This site on a Longimicrobium thymidylate kinase mixes two kinds of chemistry. Aliphatic and aromatic side chains, spread over helices and loops, lie among charged and polar groups. A binder has to cover the oily surface without crowding it or leaving those polar groups short of partners.

Target sequence: MTTRGLFIVFEGLDGSGTSTQARMLQEGLAREGRRGFLTAEPTAGPIGGMIRLAMSHRLRFSSDPRVEDRQLAHLFAADRYDHLYNEVDGVLAQLASGATVISTRYALSSFAYLCHDDADRDLVQRLNQDFPPADLTFFVDTPVEVCVERIQARQFVGEKYENTEKLRTVRENFRRALAEYPHTLHVVDGRTEPGALHQQILGIVRDALDGLPRSG

The starting design is a 92-residue minibinder that meets the site with its first two helices.

Starting sequence: MLVEKAFEYLLEAMDFLIEILEEAKKDTGYSDEEAFQKAFVLLDTFADFTDQYGIDAPEEAEDLRRRLAEIFGEEIVEKAEEEAEREVEERR

The predicted pose of the binder on its target:
Amino acid sequence: MTTRGLFIVFEGLDGSGTSTQARMLQEGLAREGRRGFLTAEPTAGPIGGMIRLAMSHRLRFSSDPRVEDRQLAHLFAADRYDHLYNEVDGVLAQLASGATVISTRYALSSFAYLCHDDADRDLVQRLNQDFPPADLTFFVDTPVEVCVERIQARQFVGEKYENTEKLRTVRENFRRALAEYPHTLHVVDGRTEPGALHQQILGIVRDALDGLPRSG
Amino acid sequence: MLVEKAFEYLLEAMDFLIEILEEAKKDTGYSDEEAFQKAFVLLDTFADFTDQYGIDAPEEAEDLRRRLAEIFGEEIVEKAEEEAEREVEERR
Repeated sequence: MTTRGLFIVFEGLDGSGTSTQARMLQEGLAREGRRGFLTAEPTAGPIGGMIRLAMSHRLRFSSDPRVEDRQLAHLFAADRYDHLYNEVDGVLAQLASGATVISTRYALSSFAYLCHDDADRDLVQRLNQDFPPADLTFFVDTPVEVCVERIQARQFVGEKYENTEKLRTVRENFRRALAEYPHTLHVVDGRTEPGALHQQILGIVRDALDGLPRSG
Repeated sequence: MLVEKAFEYLLEAMDFLIEILEEAKKDTGYSDEEAFQKAFVLLDTFADFTDQYGIDAPEEAEDLRRRLAEIFGEEIVEKAEEEAEREVEERR
């Protein structure tokens, strides 16, 4: 029997360290002789391209940010379906081949970034309710102030473009979504030194992989 | 089946986007540049997705084109459609 790999998702604020940890996990698995496929949402596919234009403000459909976020909720759900199910490099195809899939952002990000009220949360729930859960979700819990600091460190001196209040709102939305999250969740301290955090995460993933039946 | 479900999600997204565009036309309208950009992006995304999945959906493609033409005008949408078809062929 062919053993499928694990679907692993990293969630967190912009600047929390999710991309760094996802990349380090892929590299760590490779050093242990295990296949890891690194991916992200929005994807590089056609719907993901449209999302990136909208997020960069090069394409705006409405001046009302609530309406704009609702259309993004639809686009992200479509992009997520493509991400999961496409036959070329979709998450499920990769898992079936025995590769572990490591994605930054998944359905929790739609709840965190796109919801302004309960009606928005109901919409996101409906659009995402039939998608498979990740086998392991890591929430990289980094305080807003640290996230802002890390984002600013990557920018040129003399100008500030991030919205600290937006990040506070997103963090509260994550807290709400995580409180009701019914699947395997590891909240990890994003202030931890990156290598030490990586070793913690790699240990958890290794233990989960060792619990799977052997691939043929 | 799985491909058909991905297409259903795309169609739902397109329907909602069209509703937004219809409402915005009633309020402020669009410059020719804005109209072309929006029509092109929707048509290009539809065409690129259906091409990548091998989906034959001529009725849905025509419905999208028609609804966009009602919003933006036939000339702009025809140009956007020609550009989108060219872009998909170039990506092959």

Nothing here is measured in a lab: structures and outcomes alike are computed predictions. Each candidate makes substitutions in the best design so far and is compared with it.

## Candidate 1: A6F and L42Q

Binder Ala6, in helix 1, rests against target Tyr81, while Leu42, in helix 2, lies on the target's Met50 and Phe61. With A6F and L42Q, predicted binding is sharply reduced, and no reliable bound arrangement emerges. A phenyl ring may not fit where a methyl group sat, and glutamine puts a polar amide on an oily patch; either could be responsible.

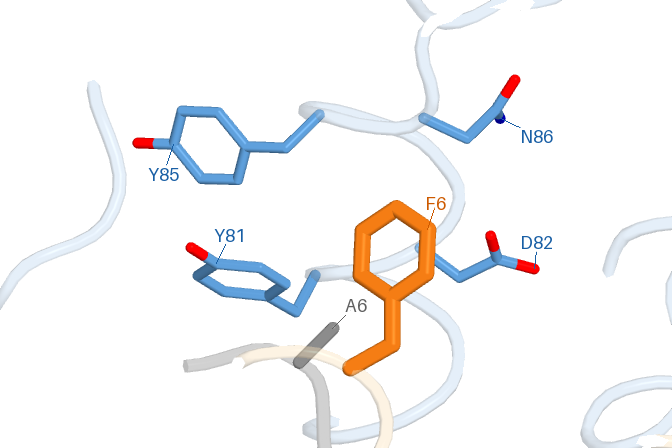
A6F near target Tyr81, Asp82, Tyr85 and Asn86, with the old side chain gray, the new one orange and target residues blue. In every panel, a dashed line is a polar contact in that particular model; the text goes by what most predictions agree on, which may be fewer bonds.

## Candidate 2: Y9F and K38R

Y9F alters a helix 1 tyrosine that touches target Ala77, Ala78, Tyr81, Leu127 and Phe131 and hydrogen-bonds to the Leu127 backbone. K38R replaces a helix 2 lysine bonded to the backbone of target Arg60. The candidate scores far below the starting design. Phe9 loses the hydrogen bond and the Phe131 contact, while Arg38 keeps its bond and adds target Leu59. Binder Leu42 also leaves target Phe61, so the cost cannot be pinned on any one change.

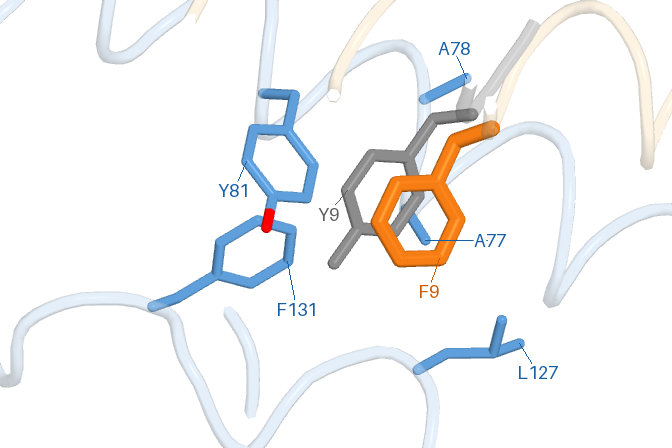
Y9F among target Ala77, Ala78, Tyr81, Leu127 and Phe131.

## Candidate 3: L17S and L21A

Both helix 1 leucines lean on Phe61 in a target loop, and Leu17 also meets target Gln71. L17S and L21A together are predicted to boost binding greatly, making this the best design so far. Ser17 still touches Phe61 and now hydrogen-bonds to Gln71; Ala21 only grazes Phe61. Binder Tyr30 gains a bond to the Phe61 backbone, Lys38 meets that residue too, and Ala13 reaches target Leu75. Smaller side chains probably let the loop settle against the binder, though their separate contributions are unknown.

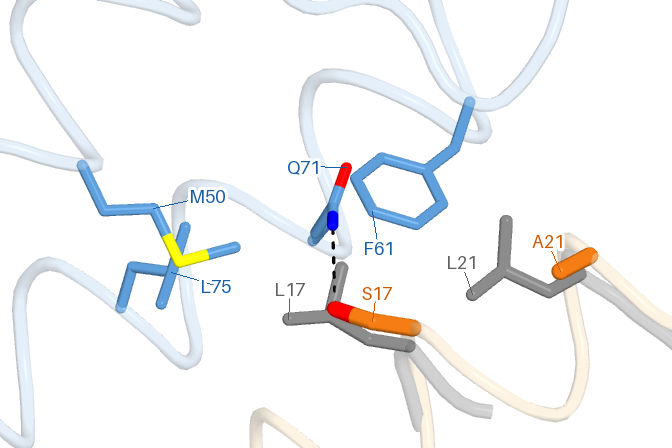
L17S and L21A with target Met50, Phe61, Gln71 and Leu75.

## Candidate 4: S17K, D48N and Y53F

S17K replaces the serine bonded to target Gln71. In helix 2, D48N neutralizes an aspartate lying on target Pro46, and Y53F removes the hydroxyl from a tyrosine that bonds to target Asp82 and touches Asn86. The modelled interaction gets much weaker, leaving no dependable complex to inspect. Lysine may be too long for position 17, and Asp82 may miss its partner, but the causes are entangled.

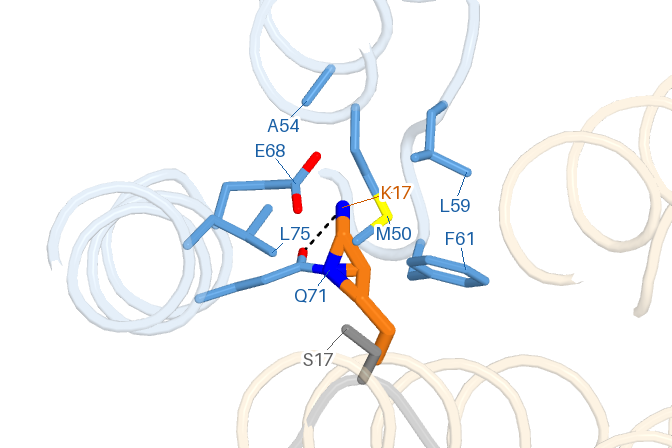
S17K with target Met50, Phe61, Gln71, Leu75 and neighboring residues.

## Candidate 5: L10Y and Y30F

Binder Leu10, in helix 1, contacts target Ile47, and the loop residue Tyr30 bonds to the backbone of target Phe61. Combining L10Y and Y30F is predicted to diminish binding substantially. Tyr10 stays on Ile47, but Phe30 has no lasting target contact, and binder Tyr9 and Gln37 lose their bonds to the target backbone. The wider ring at position 10 may disturb how the helices sit, and the missing hydroxyl at 30 could add to the cost.

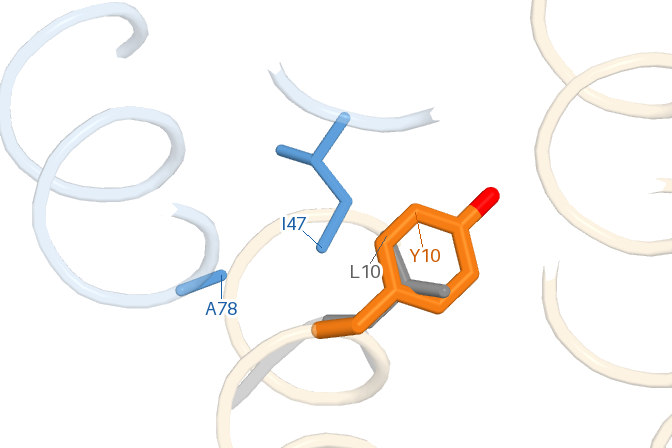
L10Y beside target Ile47 and Ala78.

## Candidate 6: K5H and A6L

Binder Lys5 and Ala6 both lie against target Tyr81, with Ala6 now touching Asp82 as well. K5H with A6L scores far below the best design so far. Both new residues retain Tyr81, but Leu6 loses Asp82, and binder Gln52 leaves target Pro46. Crowding at position 6 would agree with candidate 1, although histidine may share the blame.

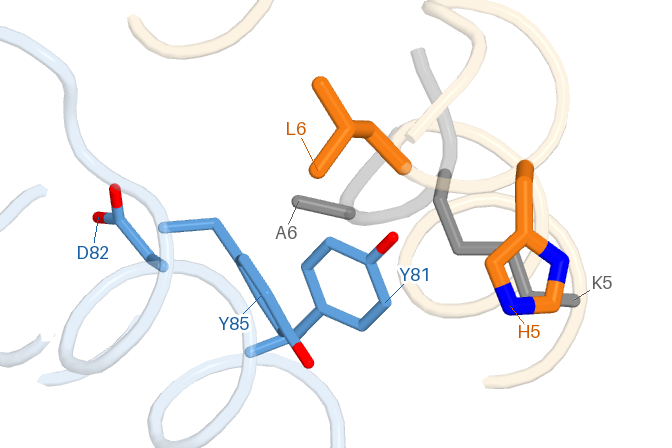
K5H and A6L near target Tyr81, Asp82 and Tyr85.

## Candidate 7: A6V, A13S and Q52L

A6V enlarges the alanine on target Tyr81 and Asp82, A13S adds a hydroxyl to the one on target His74 and Leu75, and Q52L replaces a helix 2 glutamine on target Pro46. Predicted binding falls steeply, and the binder finds no convincing placement. Every enlargement of Ala6 has accompanied a large loss, suggesting a tight space, though none is tested alone.

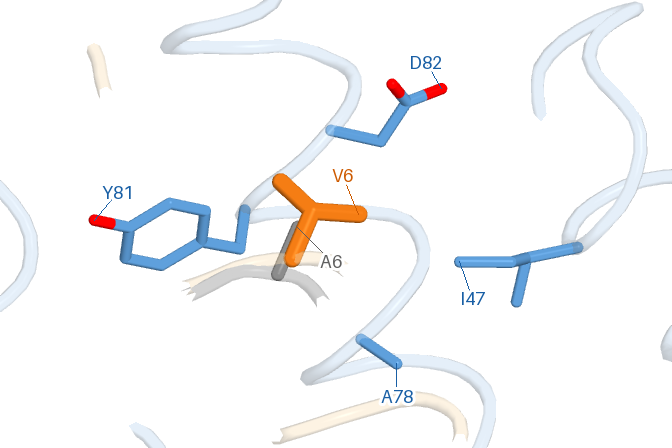
A6V with target Ile47, Ala78, Tyr81 and Asp82.

## Candidate 8: L10Y and A21M

L10Y again replaces the leucine on target Ile47, this time with A21M, which lengthens an alanine that just brushes target Phe61. The modelled interaction weakens considerably. Tyr10 keeps Ile47 and Met21 presses on Phe61, but binder Leu42 loses Phe61 and Gln37 loses target Leu59. Methionine may restore the crowding that candidate 3 seems to relieve, and tyrosine remains suspect too.

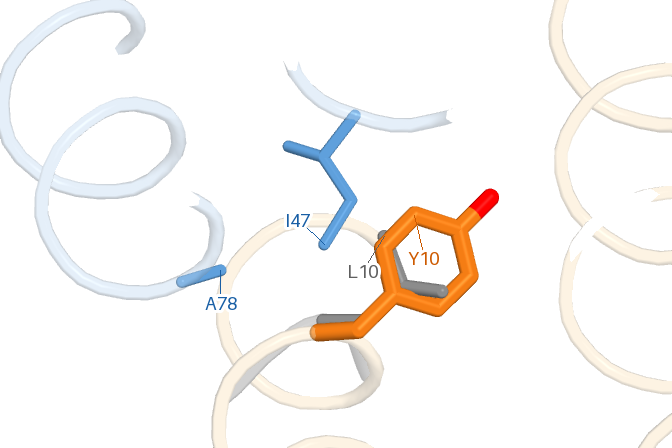
L10Y next to target Ile47 and Ala78.

## Candidate 9: L2Y and Y53F

Binder Leu2, at the start of helix 1, rests on target Tyr85, and Tyr53 hydrogen-bonds to target Asp82. Introducing L2Y and Y53F greatly reduces predicted binding. Tyr2 keeps Tyr85, while Phe53 lies against the target's Asp82 and Asn86 with no hydrogen bond to offer. Covering a carboxylate without giving it a partner is a plausible cost, but contacts also shift along helix 1, so L2Y may contribute.

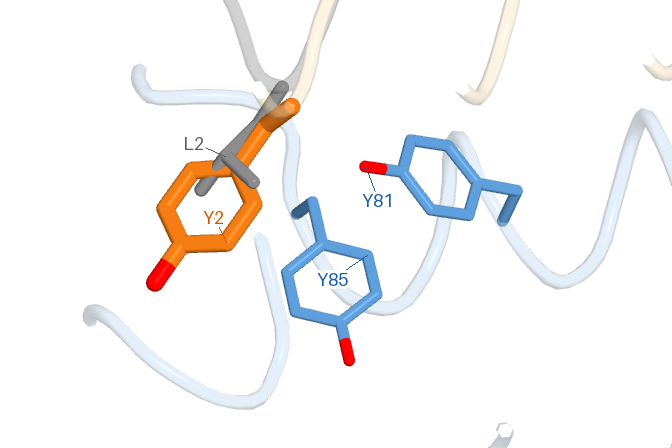
L2Y beside target Tyr81 and Tyr85.

## Candidate 10: E12H and I20S

In helix 1, Glu12 touches target His74 and forms a salt bridge with Arg126, while Ile20 nestles among the target's Phe61, Ser62, Val67 and Gln71. The candidate carrying E12H and I20S scores far below the best design so far. His12 loses the salt bridge and hardly reaches His74; Ser20 keeps only Phe61 and Ser62. Both the broken charge pair and the thinner nonpolar cover are likely costs.

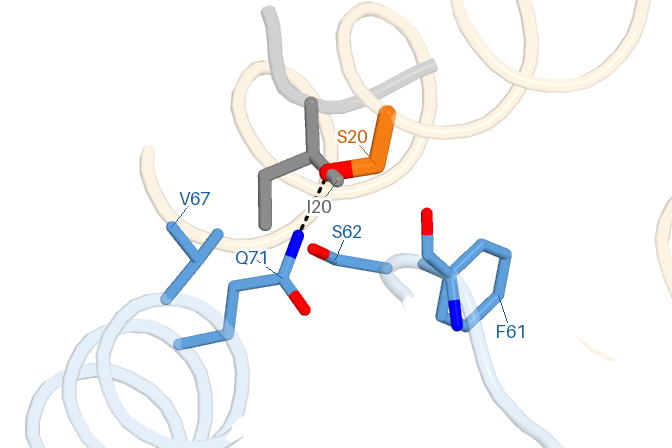
I20S among target Phe61, Ser62, Val67 and Gln71.

## Candidate 11: L10F and D48E

L10F puts a ring in place of the leucine on target Ile47, and D48E extends the aspartate on target Pro46. The pair is predicted to diminish binding markedly. Both residues keep their partners, although binder Gln37 and Gln52 lose contacts, so the contacts explain little. The recurring losses with aromatics at position 10 suggest that leucine's shape fits better there.

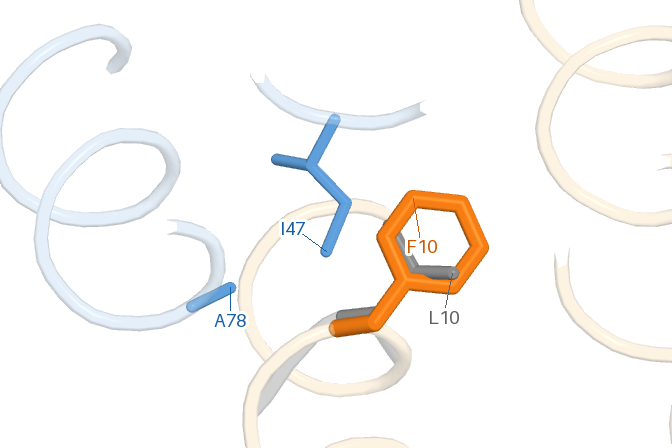
L10F with target Ile47 and Ala78.

## Candidate 12: Y9M and F16V

Binder Tyr9 sits among target Ala77, Ala78, Tyr81 and Phe131 and bonds to the Leu127 backbone. Further along helix 1, Phe16 spans the target's Arg70, Gln71 and His74. With Y9M and F16V the modelled interaction gets stronger, and this becomes the best design so far. Met9 keeps the nonpolar contacts without the hydrogen bond, and Val16 gives up Arg70. Flexible methionine or compact valine may seat the helix more comfortably. The tyrosine's bond is dispensable here, so its loss is a doubtful explanation for candidate 2.

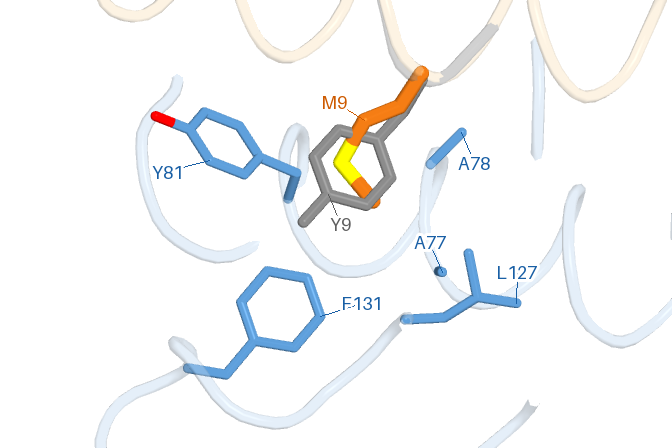
Y9M among target Ala77, Ala78, Tyr81, Leu127 and Phe131.

## Candidate 13: L2H, Q37E and Y53K

L2H replaces the leucine now touching target Tyr81 and Tyr85. Q37E changes a helix 2 glutamine that skims target Arg58 and Leu59, and Y53K replaces the tyrosine bonded to target Asp82. Predicted binding is improved, and all three are carried forward. His2 keeps both tyrosines and hydrogen-bonds to Tyr81, Lys53 forms a salt bridge with Asp82, and Glu37 remains peripheral. The new polar pairings probably account for the gain, in unknown shares. Unlike phenylalanine, both tyrosine and lysine give Asp82 a partner.

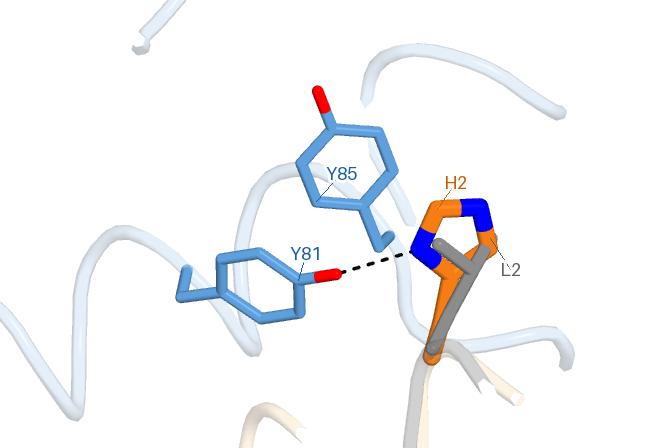
L2H beside target Tyr81 and Tyr85.

## Candidate 14: A24R and D27E

Toward the end of helix 1, Ala24 grazes target Phe61, and Asp27 has no persistent target contact. A24R and D27E leave predicted binding essentially unchanged, so neither is kept. Arg24 bonds to the backbone of target Arg60, while Glu27 stays clear. A bond at the rim may gain little over bonding to water.

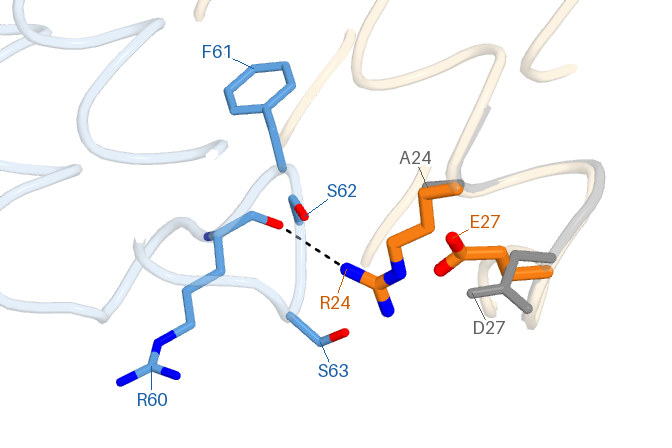
A24R and D27E near target Arg60, Phe61, Ser62 and Ser63.

## Candidate 15: M14L and A24R

M14L alters a helix 1 methionine with no regular target contact, and A24R again replaces the alanine at the edge of target Phe61. The candidate scores about level with the best design so far and is not adopted. Leu14 just reaches target Met50, and Arg24 only brushes the target's Arg60 and Phe61. Binder Tyr30 loses its backbone bond without evident cost, suggesting that this bond is not essential.

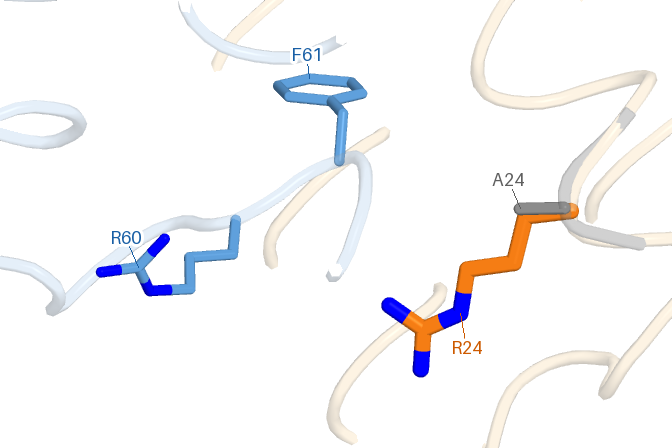
A24R near target Arg60 and Phe61.

## The resulting design and what the target wants

Candidate 13 is the best overall, carrying L2H, Y9M, F16V, L17S, L21A, Q37E and Y53K. It scores far above the starting design, and its interface is predicted with confidence.

Final sequence: MHVEKAFEMLLEAMDVSIEIAEEAKKDTGYSDEEAFEKAFVLLDTFADFTDQKGIDAPEEAEDLRRRLAEIFGEEIVEKAEEEAEREVEERR

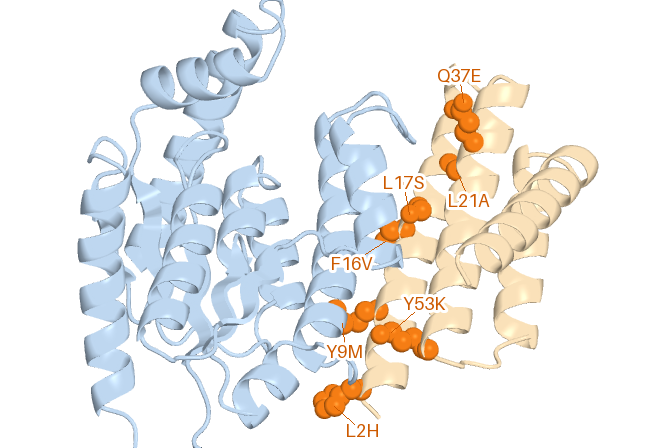
The final complex, with the target pale blue, the binder pale orange and side chains that differ from the start as orange spheres.

The predictions favor nonpolar cover of modest bulk. On helix 1, that means alanine at position 6 against target Tyr81, methionine at 9 over Ala77 and Ala78, leucine at 10 on Ile47, valine at 16 on His74, and isoleucine at 20 between Phe61 and Val67. Small residues at binder positions 17 and 21 appear to leave room for target Phe61. On helix 2, Val41, Leu42, Thr45 and Phe49 cover the target patch around Pro46, Ile47 and Met50, though only Leu42 is varied.

They also favor matched polar partners: binder His2 with target Tyr81, Glu12 with Arg126, Ser17 with Gln71, Lys38 with the Arg60 backbone, and Lys53 with Asp82. Binder positions 14, 24 and 27 seem tolerant but offer no predicted gain.

The changes to avoid are added bulk at binder positions 6, 17 and 21, aromatic rings at 10, small or polar replacements for Ile20 and Leu42, and leaving the target's Asp82 or Arg126 unpaired. Since every candidate combines substitutions, each of these preferences is an inference from grouped changes.